The target was a core-binding (CB) domain from a Kiritimatiellales protein, and the binder was an 84-residue helical minibinder.

Target sequence: MAKEHVKRKMSGKEQVFWGKYAEKLAKYGVSGRNAEWHVRRAQEFVYGLDGLKLNAVSSAYLDSYLDVLGRTPGFKVWQLRQVIYALRILFLEMTELDWPAAYDWKKGSGRLIRHFGIQLPWQAVF

Starting binder: GMSVTEIMEKVVELIPEAEETLSEPESWDAFIEELKRIKKRALKQHSKSKAKLKKLRRFFKIVLEYLEQVKKEVAQANKEFDAQ

Predicted structure:
């Protein structure tokens, strides 16, 4: 799924959009391979909207998207955190939406790790 | 000094931050080495309590084994990225 998502040639407008996103990543200290992964994660989201405009996305849509990823076999918790971080920058820097500023980007951070198959028993230790 | 619980909480808080921001094996090596230094200090601080030492050793074993696995997964993901 992810490795084939963006092989098609991008339009000039798409190139400008992703160039701007990459500049925003640099502003957050995200560079190199990490930036390449963040771009890929954001692209998987945006191109999965399938015609729904980014500025029309609700927080409920994002919640559902993350829930689906979190239940996907083989998708690791560290990858989910990478997606969440990439989408935080996307929504805060590339949209005119108001809800991203109030969204809990760290919700269930420890629980997300423990819910999605991490074998760290600190909930049992604490 | 920090209690055993406070040490465990602090270490647990560092893991999500690393998972959000570290994408290279070398960065994971540096993070793992920092946790080993924290482990060493914690064991020294509580060296007079066998119960606390046992708890700390078990905790750090689990955490460090987890992080070694994440490091392997990051390295594998990067290989797949490069193969495109």
């Amino acid at each position: 799924m992810a490795k084939e998502h963006v092989k098609r040639k991008m339009s000039g407008k798409e190139q400008v959009f992703w160039g701007k996103y990459a500049e925003k990543l640099a502003k957050y200290g995200v560079s190199g391979r990490n930036a390449e992964w963040h771009v890929r994660r954001a692209q998987e989201f945006v191109y999965g909207l399938d015609g729904l405009k980014l500025n029309a996305v609700s927080s409920a849509y994002l919640d559902s998207y993350l829930d689906v990823l979190g239940r996907t076999p083989g998708f690791k918790v560290w990858q989910l955190r990478q997606v969440i971080y990439a989408l935080r920058i996307l929504f805060l820097e590339m949209t005119e939406l108001d809800w991203p500023a109030a969204y809990d980007w760290k919700k269930g951070s420890g629980r997300l790790i423990r819910h999605f198959g991490i074998q760290l028993p600190w909930q049992a230790v604490f | 000094g920090m209690s055993v619980t406070e040490i465990m909480e602090k270490v647990v808080e560092l893991i999500p931050e690393a998972e959000e921001t570290l994408s290279e094996p070398e960065s994971w090596d540096a993070f793992i080495e920092e946790l080993k230094r924290i482990k060493k200090r914690a064991l020294k601080q509580h060296s007079k309590s066998k119960a606390k030492l046992k708890k700390l050793r078990r905790f750090f074993k689990i955490v460090l084994e987890y992080l070694e696995q994440v490091k392997k997964e990051v390295a594998q993901a990067n290989k797949e990225f490069d193969a495109q």

The target's site combined a largely basic and aromatic helical surface, including R33, N34, W37, R40, W78 and R81, with a hydrophobic stretch from L120 to F126. The binder met it with its first and third helices and the loop after the first. Nothing here was measured: all structures and binding effects were computational predictions. Each variant was built from, and compared with, the best design so far, called the reference.

A77->Q, in the third helix, was a predicted gain for binding. The alanine had rested against the target's W37 and W78. Glutamine kept both contacts and added hydrogen bonds to the target's R41 and Q79, probably because its longer side chain could bring an amide to polar groups beyond the rings. This variant became the reference.

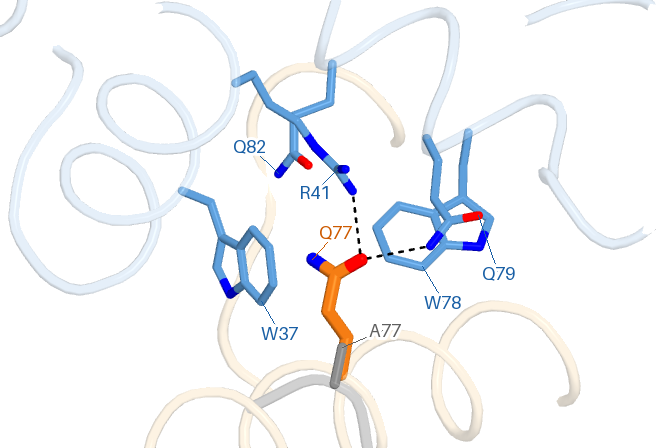
A77->Q with the target's W37, R41, W78 and Q79, showing the old side chain in gray, the new one in orange and target residues in blue. Here and below, any dashes link polar atoms that lie close in one sampled model; some don't hold up in repeat predictions, and the text doesn't count them.

The next variant combined M8->V, E19->Q, Y66->V and V74->R, and was modelled as the weaker binder. The pose shifted, V8 no longer reached the target's F126, and neutral Q19 gave up the salt bridge to its R81. V66 left the target's P121 and W122 for F116, while R74 stayed on W78. No single edit could be blamed.

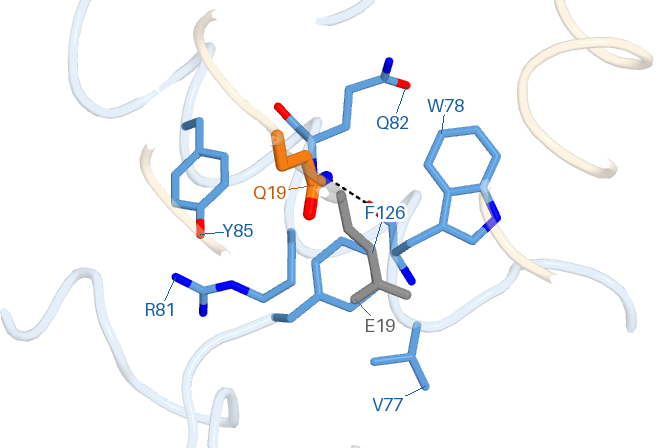
E19->Q near the target's W78, R81 and Q82.

With Y66->W alone, the design was predicted to bind worse than the reference. Tryptophan kept tyrosine's contacts with the target's P121 and W122 and added L120, but neighbors in the third helix lost contacts with the target's V125 and F126. The larger ring may have gained local packing at their expense.

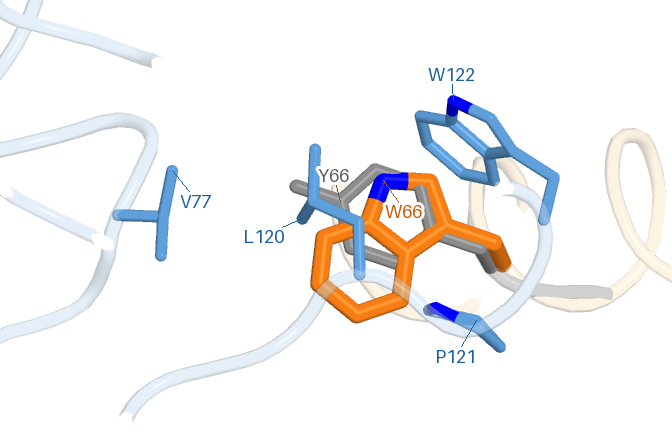
Y66->W beside the target's L120, P121 and W122.

I15->M, in the first helix, weakened computed binding. Isoleucine had lain against the target's W122, whereas methionine met F116 in a shifted pose that also lost contacts with V125 and F126. A branched, less flexible side chain perhaps held this region in place better.

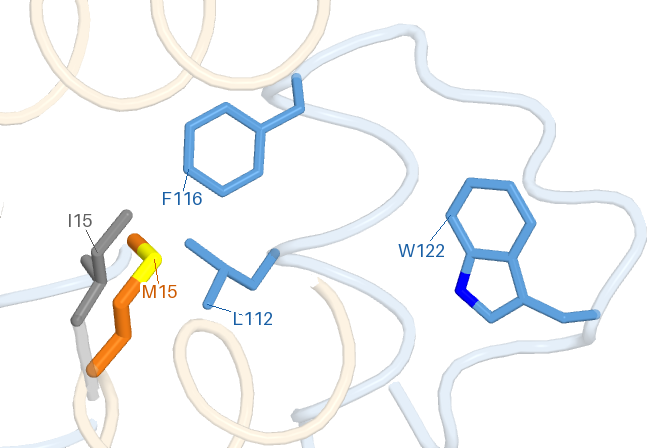
I15->M among the target's L112, F116 and W122.

E19->Y was a predicted loss for binding. Tyrosine still touched the target's W78 and R81, but could not replace the salt bridge to R81, and the pose moved. As with glutamine earlier, removing the charge accompanied a poorer result, suggesting that the acid mattered.

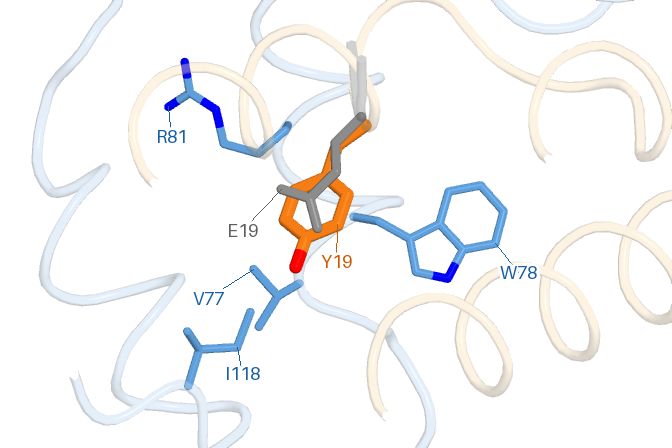
E19->Y next to the target's W78 and R81.

A variant carrying E9->D, E24->R, K55->L and I62->A came out weaker in the model. These positions had touched, respectively, the target's F126, R33, V125 and the P121 and W122 pair, and none kept a stable contact. Trimming isoleucine removed hydrophobic surface, and arginine put a like charge near the target's R33, though the effects could not be separated.

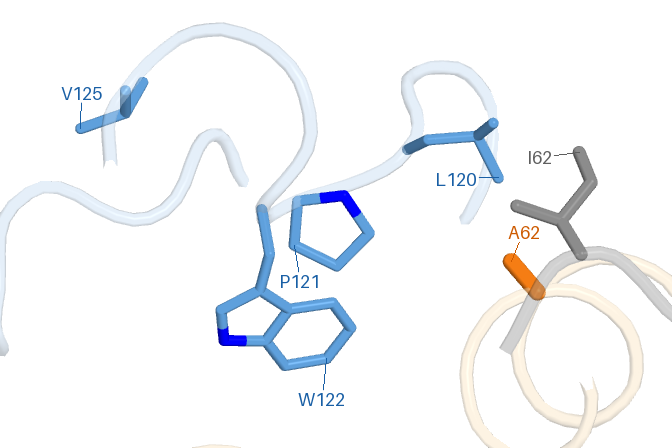
I62->A facing the target's P121, W122 and V125.

The D82->L variant was expected to be a far worse binder than the reference. Aspartate, at the end of the third helix, had formed a salt bridge with the target's R33, and leucine found no lasting partner. A hydrocarbon side chain seemed a poor match for that charged spot.

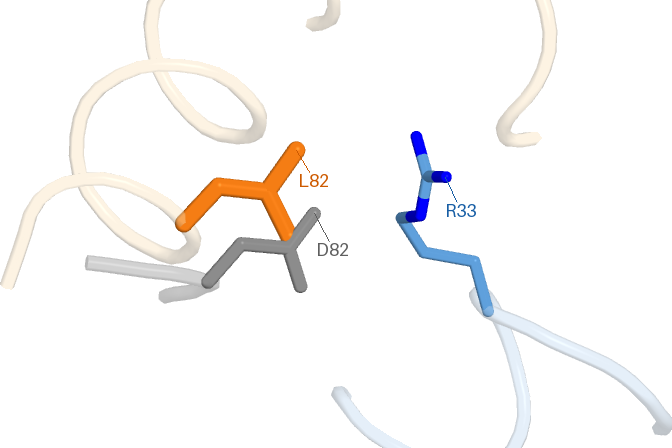
D82->L with the target's R33.

Together, P16->T, E73->S, Q77->R and D82->P made predicted binding much worse. No reliable pose emerged, so the new contacts were unknown. The edits removed the acids paired with the target's K76 and R33, put a positive charge where glutamine had bonded to its R41, and introduced proline at a helix end. Any of these could have contributed.

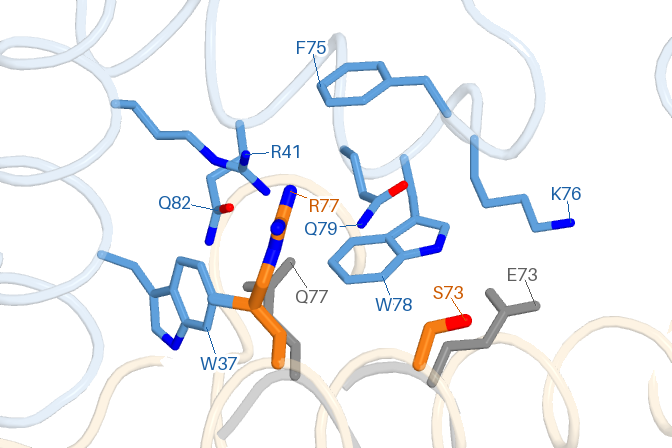
Q77->R and E73->S with the target's W37, R41, K76, W78 and Q79.

The combination of M8->F, T21->V, K55->N and I62->T was a computed loss. The pose shifted and all four positions disengaged. Positions 8, 55 and 62 had covered the target's hydrophobic stretch, while the backbone of T21 had hydrogen-bonded to the target's N34. Even phenylalanine failed to keep methionine's contact with F126.

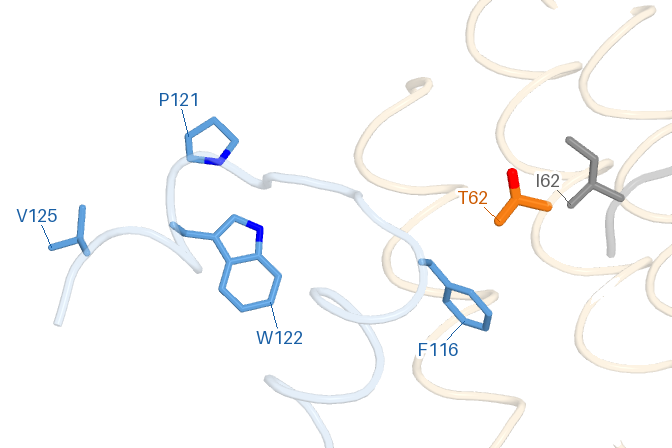
I62->T near the target's P121, W122 and V125.

The variant with E9->S, R58->N, Y66->L and Q84->G was modelled as weaker than the reference. The shorter side chains at 9 and 58 no longer met the target's F126 and V125, and L66 moved to its L112 as the pose changed. Glycine had no side chain to maintain the hydrogen bond to the target's R40. The losses suggested that long polar residues could also supply useful packing.

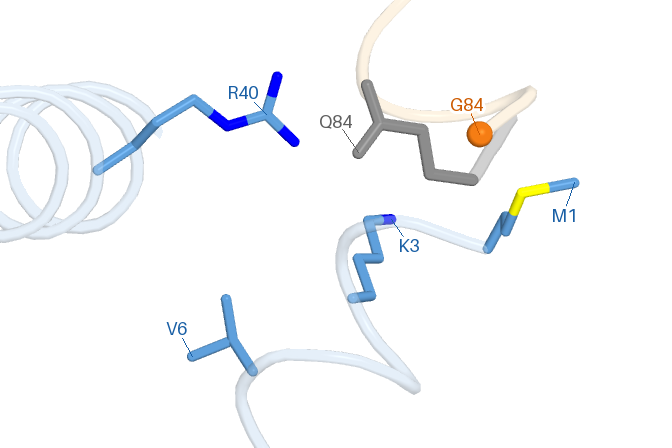
Q84->G with the target's K3 and R40.

Combining Y66->K, V70->T, Q77->L and D82->Q gave a worse predicted binder. K66 let go of the target's P121 and W122, though T70 still touched W78. Leucine retained only the target's W37 and could not make glutamine's hydrogen bonds, while Q82 merely grazed R33. Several polar links thus disappeared at once.

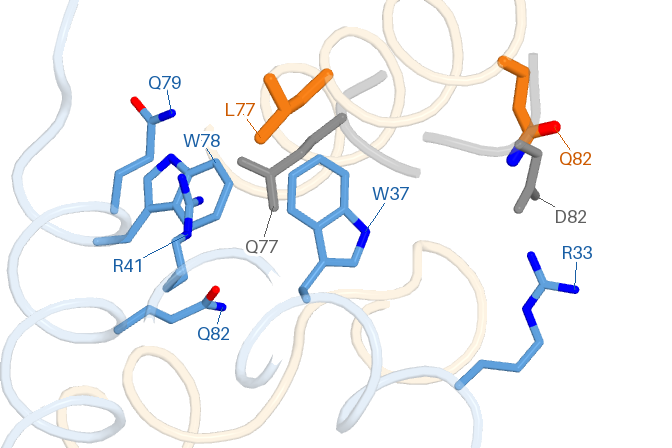
Q77->L and D82->Q with the target's R33, W37, R41 and Q79.

Applying T5->Q, P16->E, L22->F and Q84->E strengthened computed binding. E16 turned simple contact with the target's R81 into a salt bridge and also bonded to the backbone of its G110. E84 likewise replaced a hydrogen bond to R40 with a salt bridge. Q5 reached the target's W122, and the backbone of F22 bonded to its Q82, although the shifted pose shed contacts with F126. Better charge matching was a plausible explanation, but no edit was tested alone. All four entered the reference.

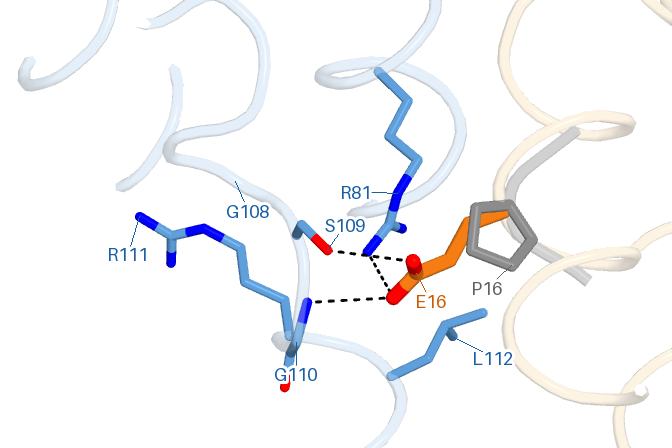
P16->E with the target's R81, G110 and L112.

S23->D, in the loop after the first helix, was a predicted loss for binding. Serine had touched the target's W37 and hydrogen-bonded to its Q82, with a backbone bond to N34. Aspartate only brushed N34 in a shifted pose, and renewed contacts with F126 did not compensate. The position appeared to suit a small neutral hydroxyl better than an acid.

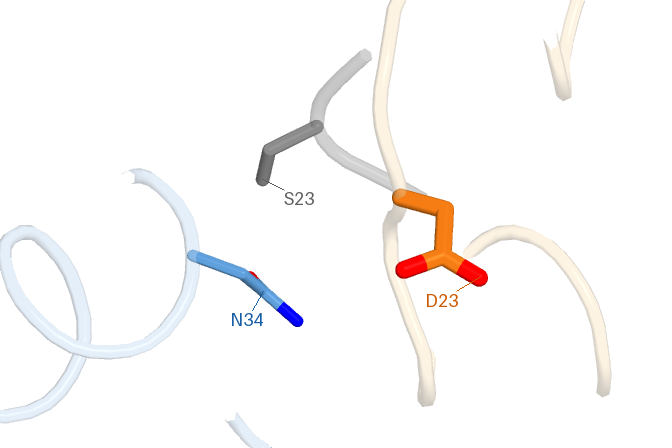
S23->D near the target's N34, with the old binder laid onto the new pose.

The V70->I variant was modelled as neither clearly stronger nor clearly weaker. Both branched side chains rested on the target's W78, and the extra carbon brought no new partner. The reference kept valine.

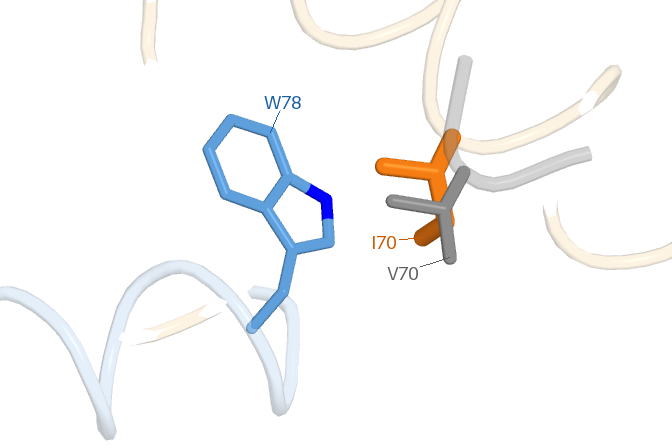
V70->I against the target's W78.

With K10->A, the design was predicted to bind better than the reference. Neither residue made a stable contact with the target. Elsewhere, the binder's M8 and V12 regained the target's F126 and I15 returned to W122, while hydrogen bonds to G110 and Q82 from E16 and E19 were lost. Alanine may have steadied the first helix or reduced repulsion from a basic target, but the contacts did not settle the cause. The edit was carried forward.

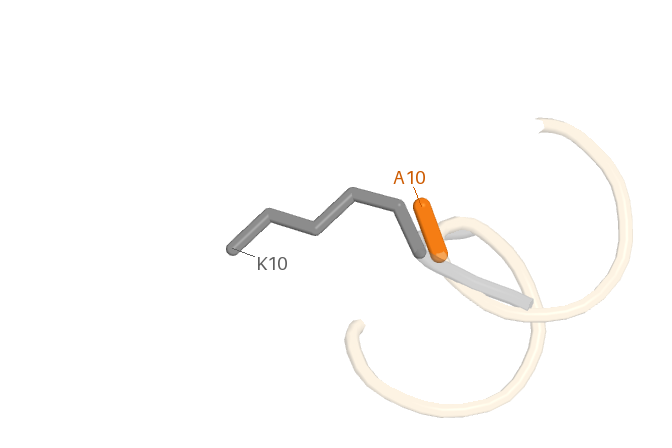
K10->A, with no target residue close enough to be drawn.

T21->I made computed binding far worse. Threonine had nestled among the target's V30, H38 and Y85, with its backbone bonded to N34. Isoleucine kept V30 and Y85 but lost the other two. Valine had also lost the N34 bond earlier, so threonine's hydroxyl may have helped shape the end of this helix.

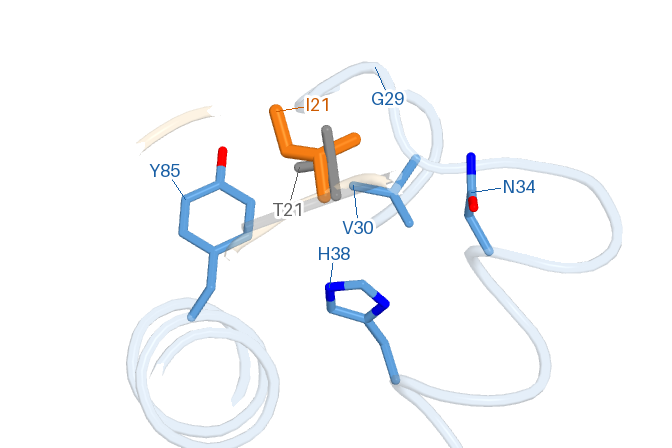
T21->I among the target's V30, N34, H38 and Y85.

S27->D, in the second helix, was a predicted loss. Serine had no regular partner, and aspartate hardly reached the target's N34. The binder's V12 and I15 traded the target's W122 and F126 for I113 and L112, a change that the local contacts did not explain.

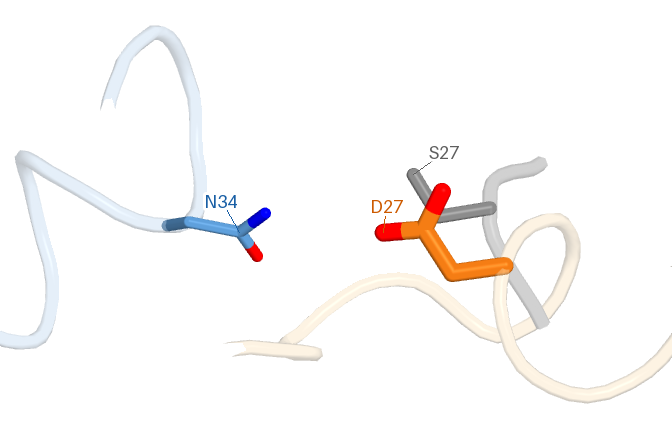
S27->D near the target's N34.

The best design carried T5->Q, K10->A, P16->E, L22->F, A77->Q and Q84->E. It had a confidently modelled interface and was predicted to bind far better than the starting design.

Final binder: GMSVQEIMEAVVELIEEAEETFSEPESWDAFIEELKRIKKRALKQHSKSKAKLKKLRRFFKIVLEYLEQVKKEVAQQNKEFDAE

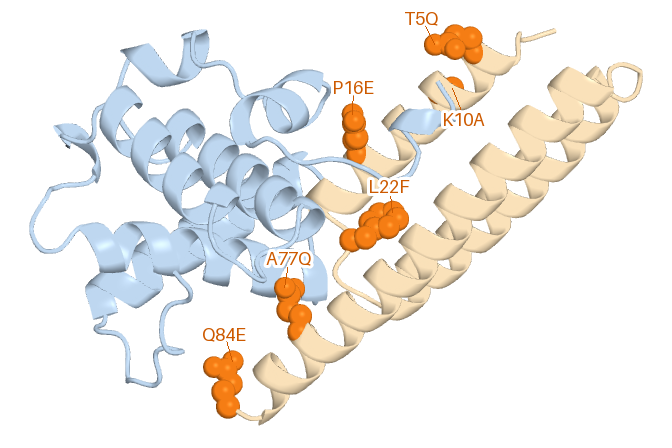
The final complex, with the target in pale blue, the binder in pale orange and side chains that differ from the start as orange spheres.

For this target, the predictions favored acids placed directly against its basic residues: binder positions 16 and 19 against R81, 73 against K76, 82 against R33 and 84 against R40. Single edits supported 19 and especially 82, while the others rested on combined edits and modelled contacts. Glutamine suited position 77, where it could both pack on tryptophans and form hydrogen bonds. Small hydroxyl residues suited 21 and 23, near the target's N34.

The predictions also favored covering the target's P121, W122, V125 and F126 with the binder's M8, V12, I15, F59, I62 and Y66. Position 70 accepted valine or isoleucine against the target's W78, and alanine was preferred to lysine at position 10, away from the interface. They argued against removing paired acids, putting a larger hydrophobic residue at 21, enlarging the ring at 66, swapping in methionine at 15, or adding acids at 23 and 27, where no salt bridge formed.